# Side-chain choices in a minibinder against a bacterial thioesterase

The target is a bacterial thioesterase: MDLAATLTFTVTDDDTAVAVGSGSLPVLGTPRLLAWCEAATCAAIDPTLADGSTSVGTRIQFEHLAASPVGAEVEVTATASYADGRLVRFVVAARHGHGGKVVASGEVTRVVVDAERFLGRL

The starting minibinder is: QHVTLDDLRAALARFRRSGSPADFTAFAAAYSQFFRQLYAAYLELDRQNGGGFGDVTDADQRAFQRAHEQAQALARQSFRLFLELKRQ

All structures and outcomes here are computational predictions of the binding interface, not measurements.

## Round 1

Q: What does T25E, in the binder's second helix, do to the starting design?

A: It is predicted to be harmless. Threonine and glutamate both rest against target Y82. New contacts from binder Q72 and R76 to target T77 and T79 bring no net benefit, so the start remains the working design.

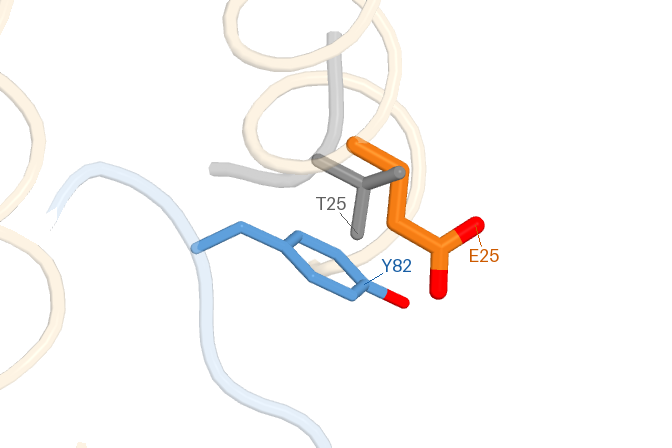
T25E beside target Y82, with the old side chain gray, the new one orange and the target blue. Each close-up shows one of several predicted models, with close polar atoms joined by dashes; the text goes by what most predictions agree on, which may be fewer bonds.

## Round 2

Q: How do P21F and Y39R, both in helix 2, fare together?

A: Predicted affinity rises sharply, and both mutations are kept. Proline 21 has no stable partner, whereas phenylalanine lies against target Y82 and D84. Arginine 39 stays on target S105 but exchanges L65 for E63, whose negative charge may suit it. Either mutation could account for the gain.

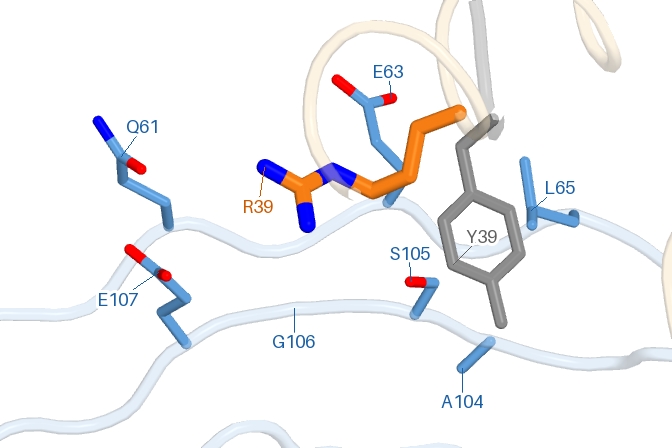
Y39R with target E63, L65, S105 and their neighbours.

## Round 3

Q: What if two helix 2 tyrosines are replaced, through Y31F and Y42I?

A: The ranking holds steady, and neither is kept. Position 31 still meets target S81 and V91, and position 42 still meets L65, suggesting that neither hydroxyl is essential. Binder G54 loses its backbone hydrogen bond to target L65 at no evident net cost.

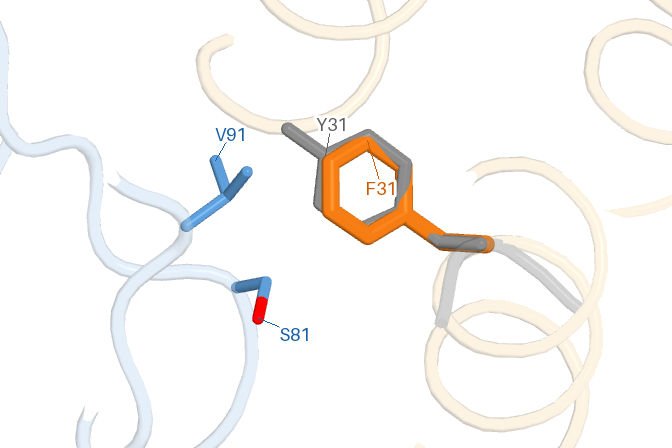
Y31F next to target S81 and V91.

## Round 4

Q: What happens when T25E is paired with E69D in helix 3?

A: The pair ranks higher and joins the working design. E25 hydrogen-bonds to target Y82, despite sitting near the like-charged D84. The shorter D69 preserves the salt bridge to target R95, while binder F64 and R76 gain contacts with target L65 and T79, respectively. T25E alone is neutral in round 1, which points toward E69D, but the background has changed too.

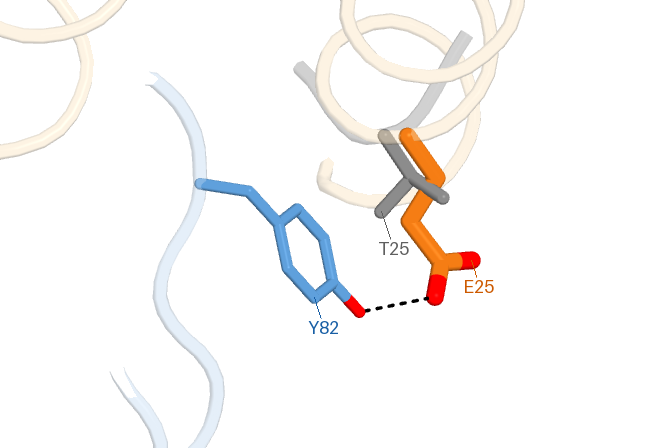
T25E shown with target Y82.

## Round 5

Q: What comes of F35D in helix 2 with G54R in the following loop?

A: Predicted affinity is about the same, so both are set aside. Aspartate gives up the ring's contact with target V91 and only grazes G106. Arginine finds no lasting partner where glycine brushes target L65, A66 and K101. The contacts do not explain why these losses are tolerated.

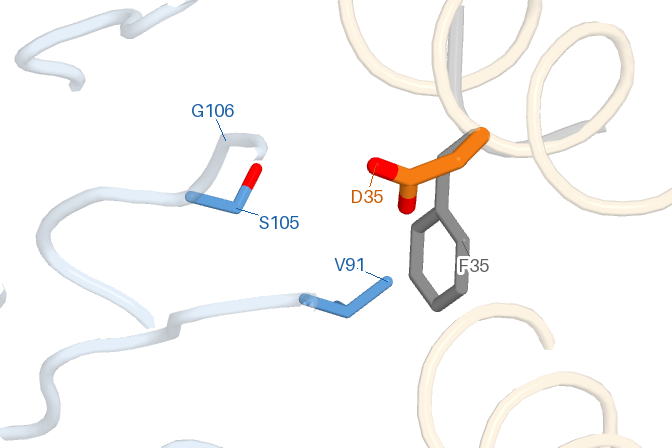
F35D near target V91, S105 and G106.

## Round 6

Q: How does the binder respond to E25Y in helix 2 and R80S in helix 3?

A: It is predicted to bind more weakly, and the pair is dropped. Serine cannot maintain the salt bridge from R80 to target D2. Y25 hydrogen-bonds to the backbone of target A83, but binder F21 loses its hold on target Y82 and D84. The missing charge, competition between rings, or both may be responsible.

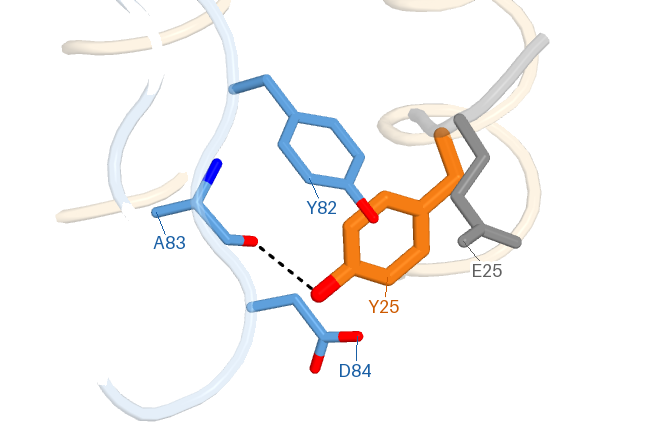
E25Y alongside target Y82, A83 and D84.

## Round 7

Q: What is the effect of F24W in helix 2?

A: Predicted affinity falls steeply, so F24 stays. Tryptophan still meets target Y82, but binder F21, F79 and F82 lose contacts with target Y82, S81 and A83, respectively. The larger ring probably disrupts a closely fitted aromatic cluster.

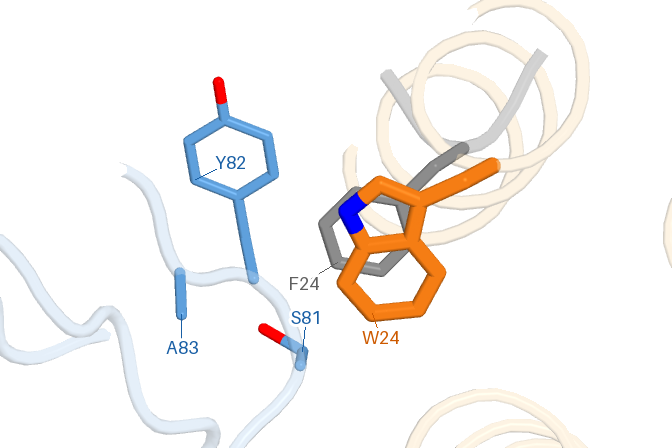
F24W with target S81, Y82 and A83.

## Round 8

Q: Where does S32W, also in helix 2, rank?

A: It ranks lower and is discarded. Serine hydrogen-bonds to target E107, whereas tryptophan spreads over R89, V91 and E107 without that bond. Binder R76 also loses its hydrogen bond to target T79. The added surface apparently fails to replace these polar interactions.

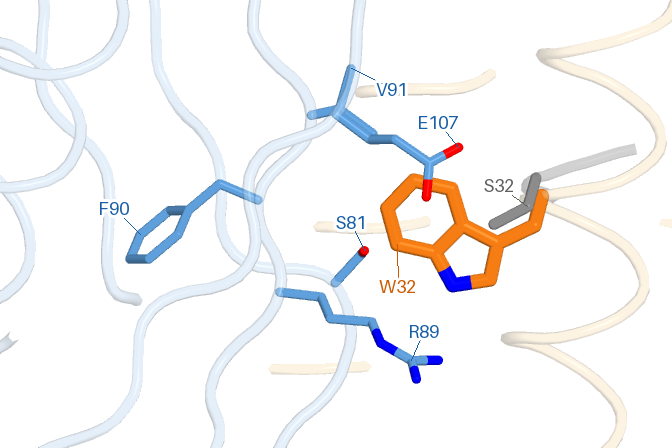
S32W among target residues including R89, V91 and E107.

## Round 9

Q: What does G54F do in the binder's loop?

A: It is inferior by the score, and glycine remains. Phenylalanine turns a light touch into packing along target H64, L65, A66 and A67, so the contacts alone do not explain the decline. The loop may favor glycine's flexibility, although arginine is tolerated here alongside F35D.

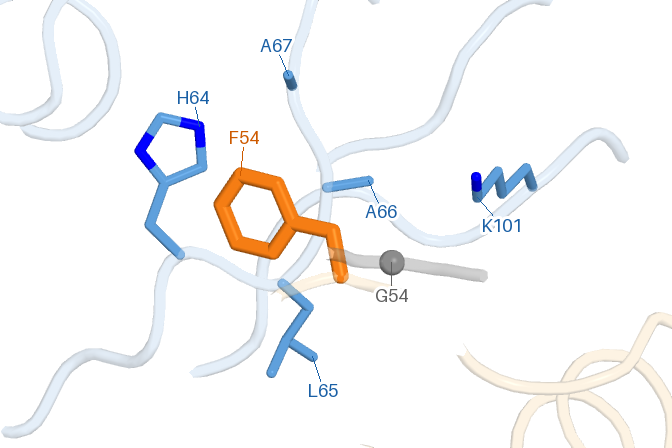
G54F beside target H64 through A67 and K101.

## Round 10

Q: How do Q65Y and R76T work out in helix 3?

A: Together they are predicted to be harmful, and neither is retained. Y65 trades glutamine's hydrogen bond with the backbone of target G100 for one with R95. T76 loses arginine's salt bridge to target D2 and scarcely reaches T79. That loss is a plausible cause, but the mutations are not tested separately.

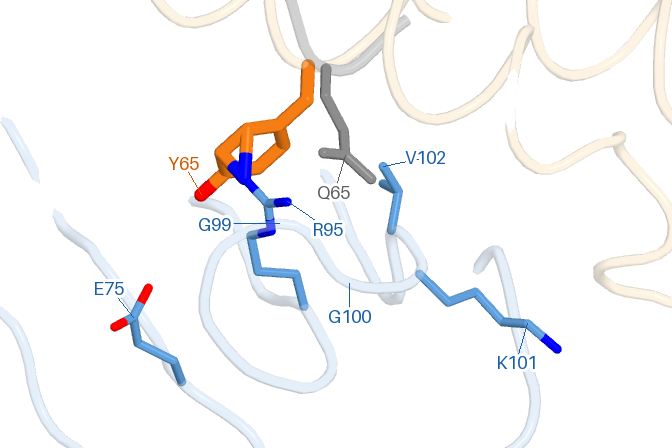
Q65Y with target R95 and the loop from G99 to V102.

## Round 11

Q: What follows from L43W in helix 2?

A: The variant is roughly level by the score, so leucine stays. Tryptophan retains contact with target L65 and adds a hydrogen bond to E63. Binder Y42 gains a bond to the target L65 backbone as binder R76 loses one to target T79, so gains and losses may offset each other.

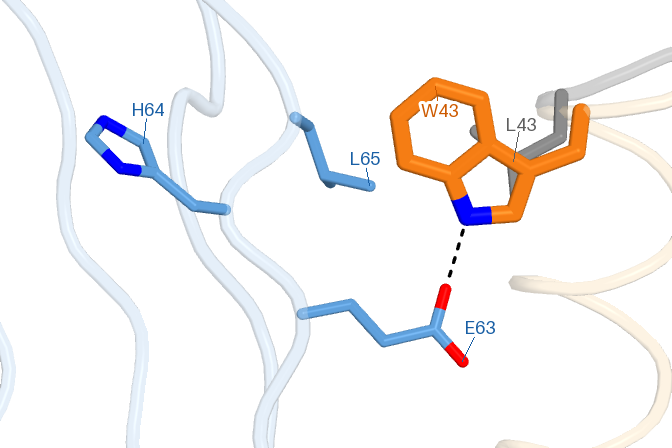
L43W near target E63, H64 and L65.

## Round 12

Q: How does Q72Y in helix 3 compare with the working design?

A: Predicted binding is essentially unchanged, and the mutation is left out. Tyrosine keeps the hydrogen bond to target T79, adds one to T77 and reaches V91, while binder R76 loses its own bond to target T79. Glutamine seems sufficient for this polar patch.

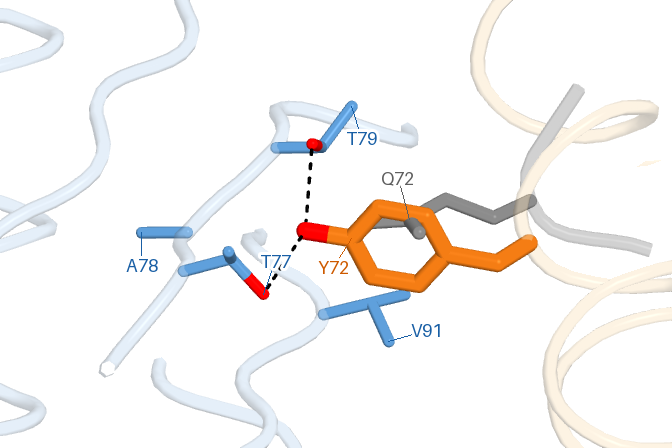
Q72Y with target T77, A78, T79 and V91.

## Round 13

Q: What about Q65D, in the same helix?

A: This variant is predicted to bind more tightly and becomes the working design. The hydrogen bond moves from the backbone of target G100 to that of V102, which aspartate also nestles against. A short carboxylate may be well placed to accept a bond from this loop. Elsewhere, binder R39 gains a hydrogen bond to target S105, and binder R76 loses one to target T79.

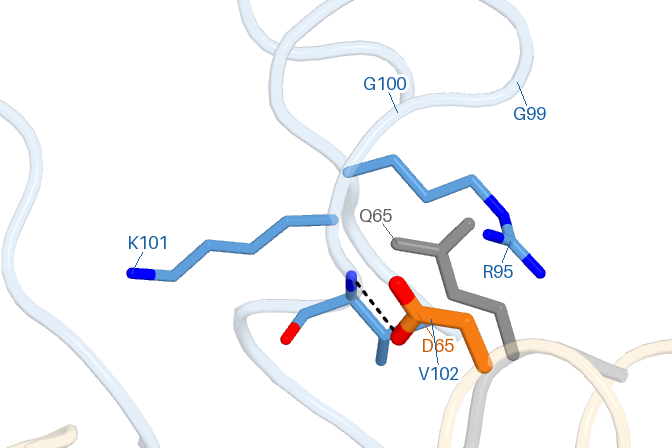
Q65D beside target R95 and G99 through V102.

## Round 14

Q: What results from Y31L in helix 2?

A: It is superior by the score and is carried forward. Tyrosine sits against target S81 and V91, whereas leucine only skims them, so the contacts offer no direct explanation. Since phenylalanine brings no gain in round 3, a smaller hydrophobic group may let neighbouring residues settle better.

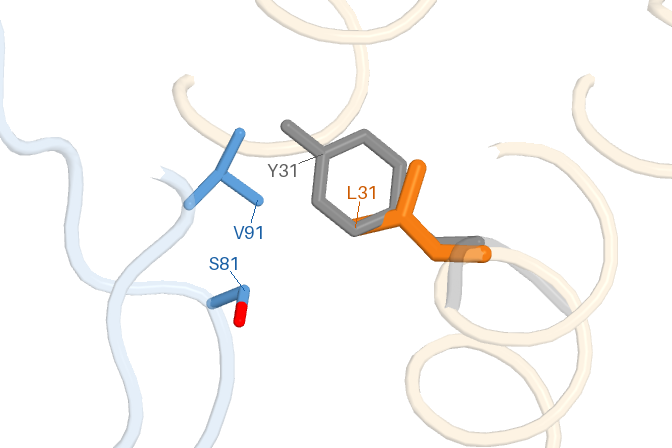
Y31L shown with target S81 and V91.

## Round 15

Q: What happens when F21D and A28K add charges to helix 2?

A: Predicted affinity falls, and both are rejected. D21 loses the ring's contacts with target Y82 and D84. K28 touches Y82 as alanine does, but brings a positive charge near target R89. Lost packing and repulsion could each contribute.

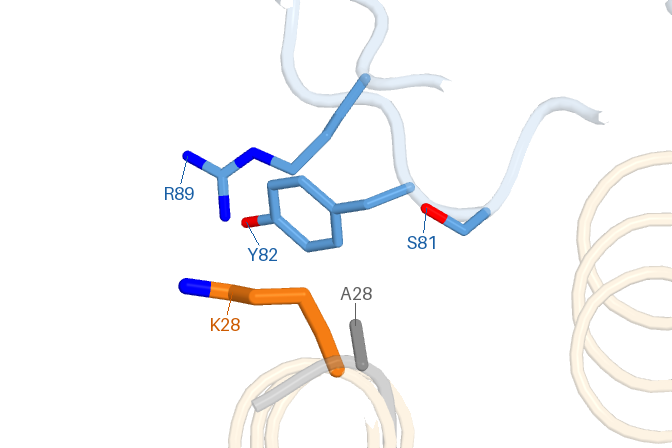
A28K near target S81, Y82 and R89.

## Round 16

Q: How does A28W fare on its own?

A: It is predicted to be neutral, so alanine stays. Tryptophan extends beyond target Y82 to S81 and R89, and hydrogen-bonds to E107. There appears to be room for bulk here, but little reward for it.

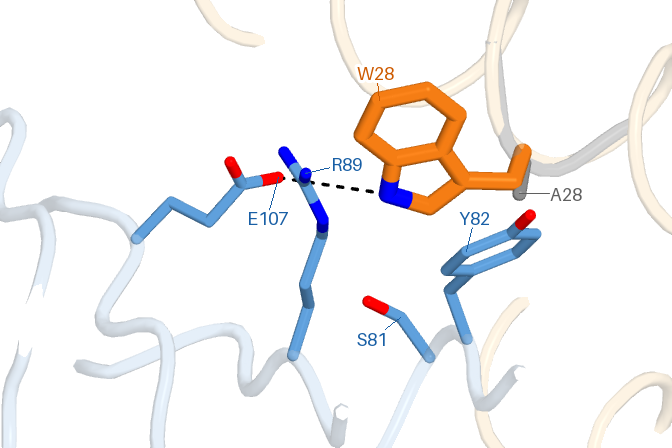
A28W with target S81, Y82, R89 and E107.

## Round 17

Q: What does F64L change in helix 3?

A: The design ranks lower, and F64 is retained. Phenylalanine spans target L65 and V102, while leucine holds neither consistently. Binder G54 also loses its backbone bond to target L65. Although binder Y42 picks up target V102, this hydrophobic patch seems to need the ring's reach.

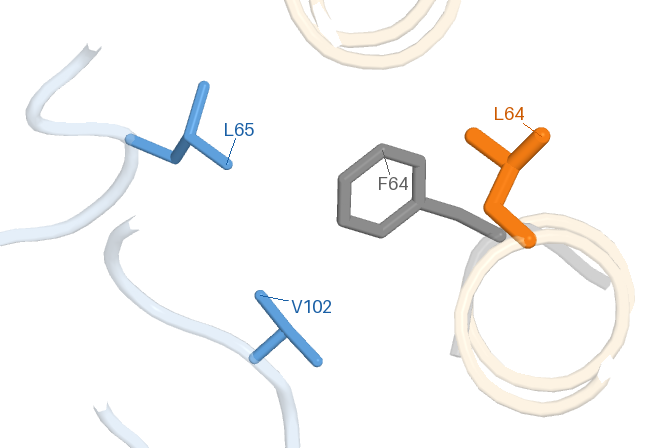
F64L next to target L65 and V102.

## What the predictions favor

The best design carries P21F, T25E, Y31L, Y39R, Q65D and E69D, and ranks far higher than the start: QHVTLDDLRAALARFRRSGSFADFEAFAAALSQFFRQLRAAYLELDRQNGGGFGDVTDADQRAFDRAHDQAQALARQSFRLFLELKRQ

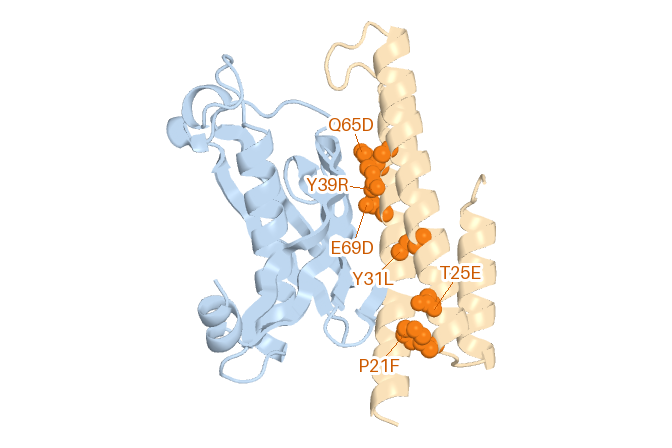
The whole final complex, with the target pale blue, the binder pale orange and side chains that differ from the start as orange spheres.

The predictions favor phenylalanines at binder positions 21, 24, 79 and 82, gathered around target Y82 and A83. A second hydrophobic group, including binder L43, F53 and F64, covers target L65, with F64 also reaching target V102.

Around these patches, they favor matched polar groups: binder R39 by target E63 and S105, binder S32 bonded to target E107, and binder D65 at the target V102 backbone. Binder D69 and R80 form salt bridges with target R95 and D2, respectively. Leucine is preferred to tyrosine at binder position 31.

Additional contact is no guarantee of tighter predicted binding, as large rings at binder positions 28, 43 and 72 are merely tolerated. The predictions argue against tryptophan at 32 and especially 24, phenylalanine at 54, and leucine at 64. Less certainly, because the evidence comes from paired mutations, they discourage removing binder R76 or R80, or placing aspartate at 21 and lysine at 28.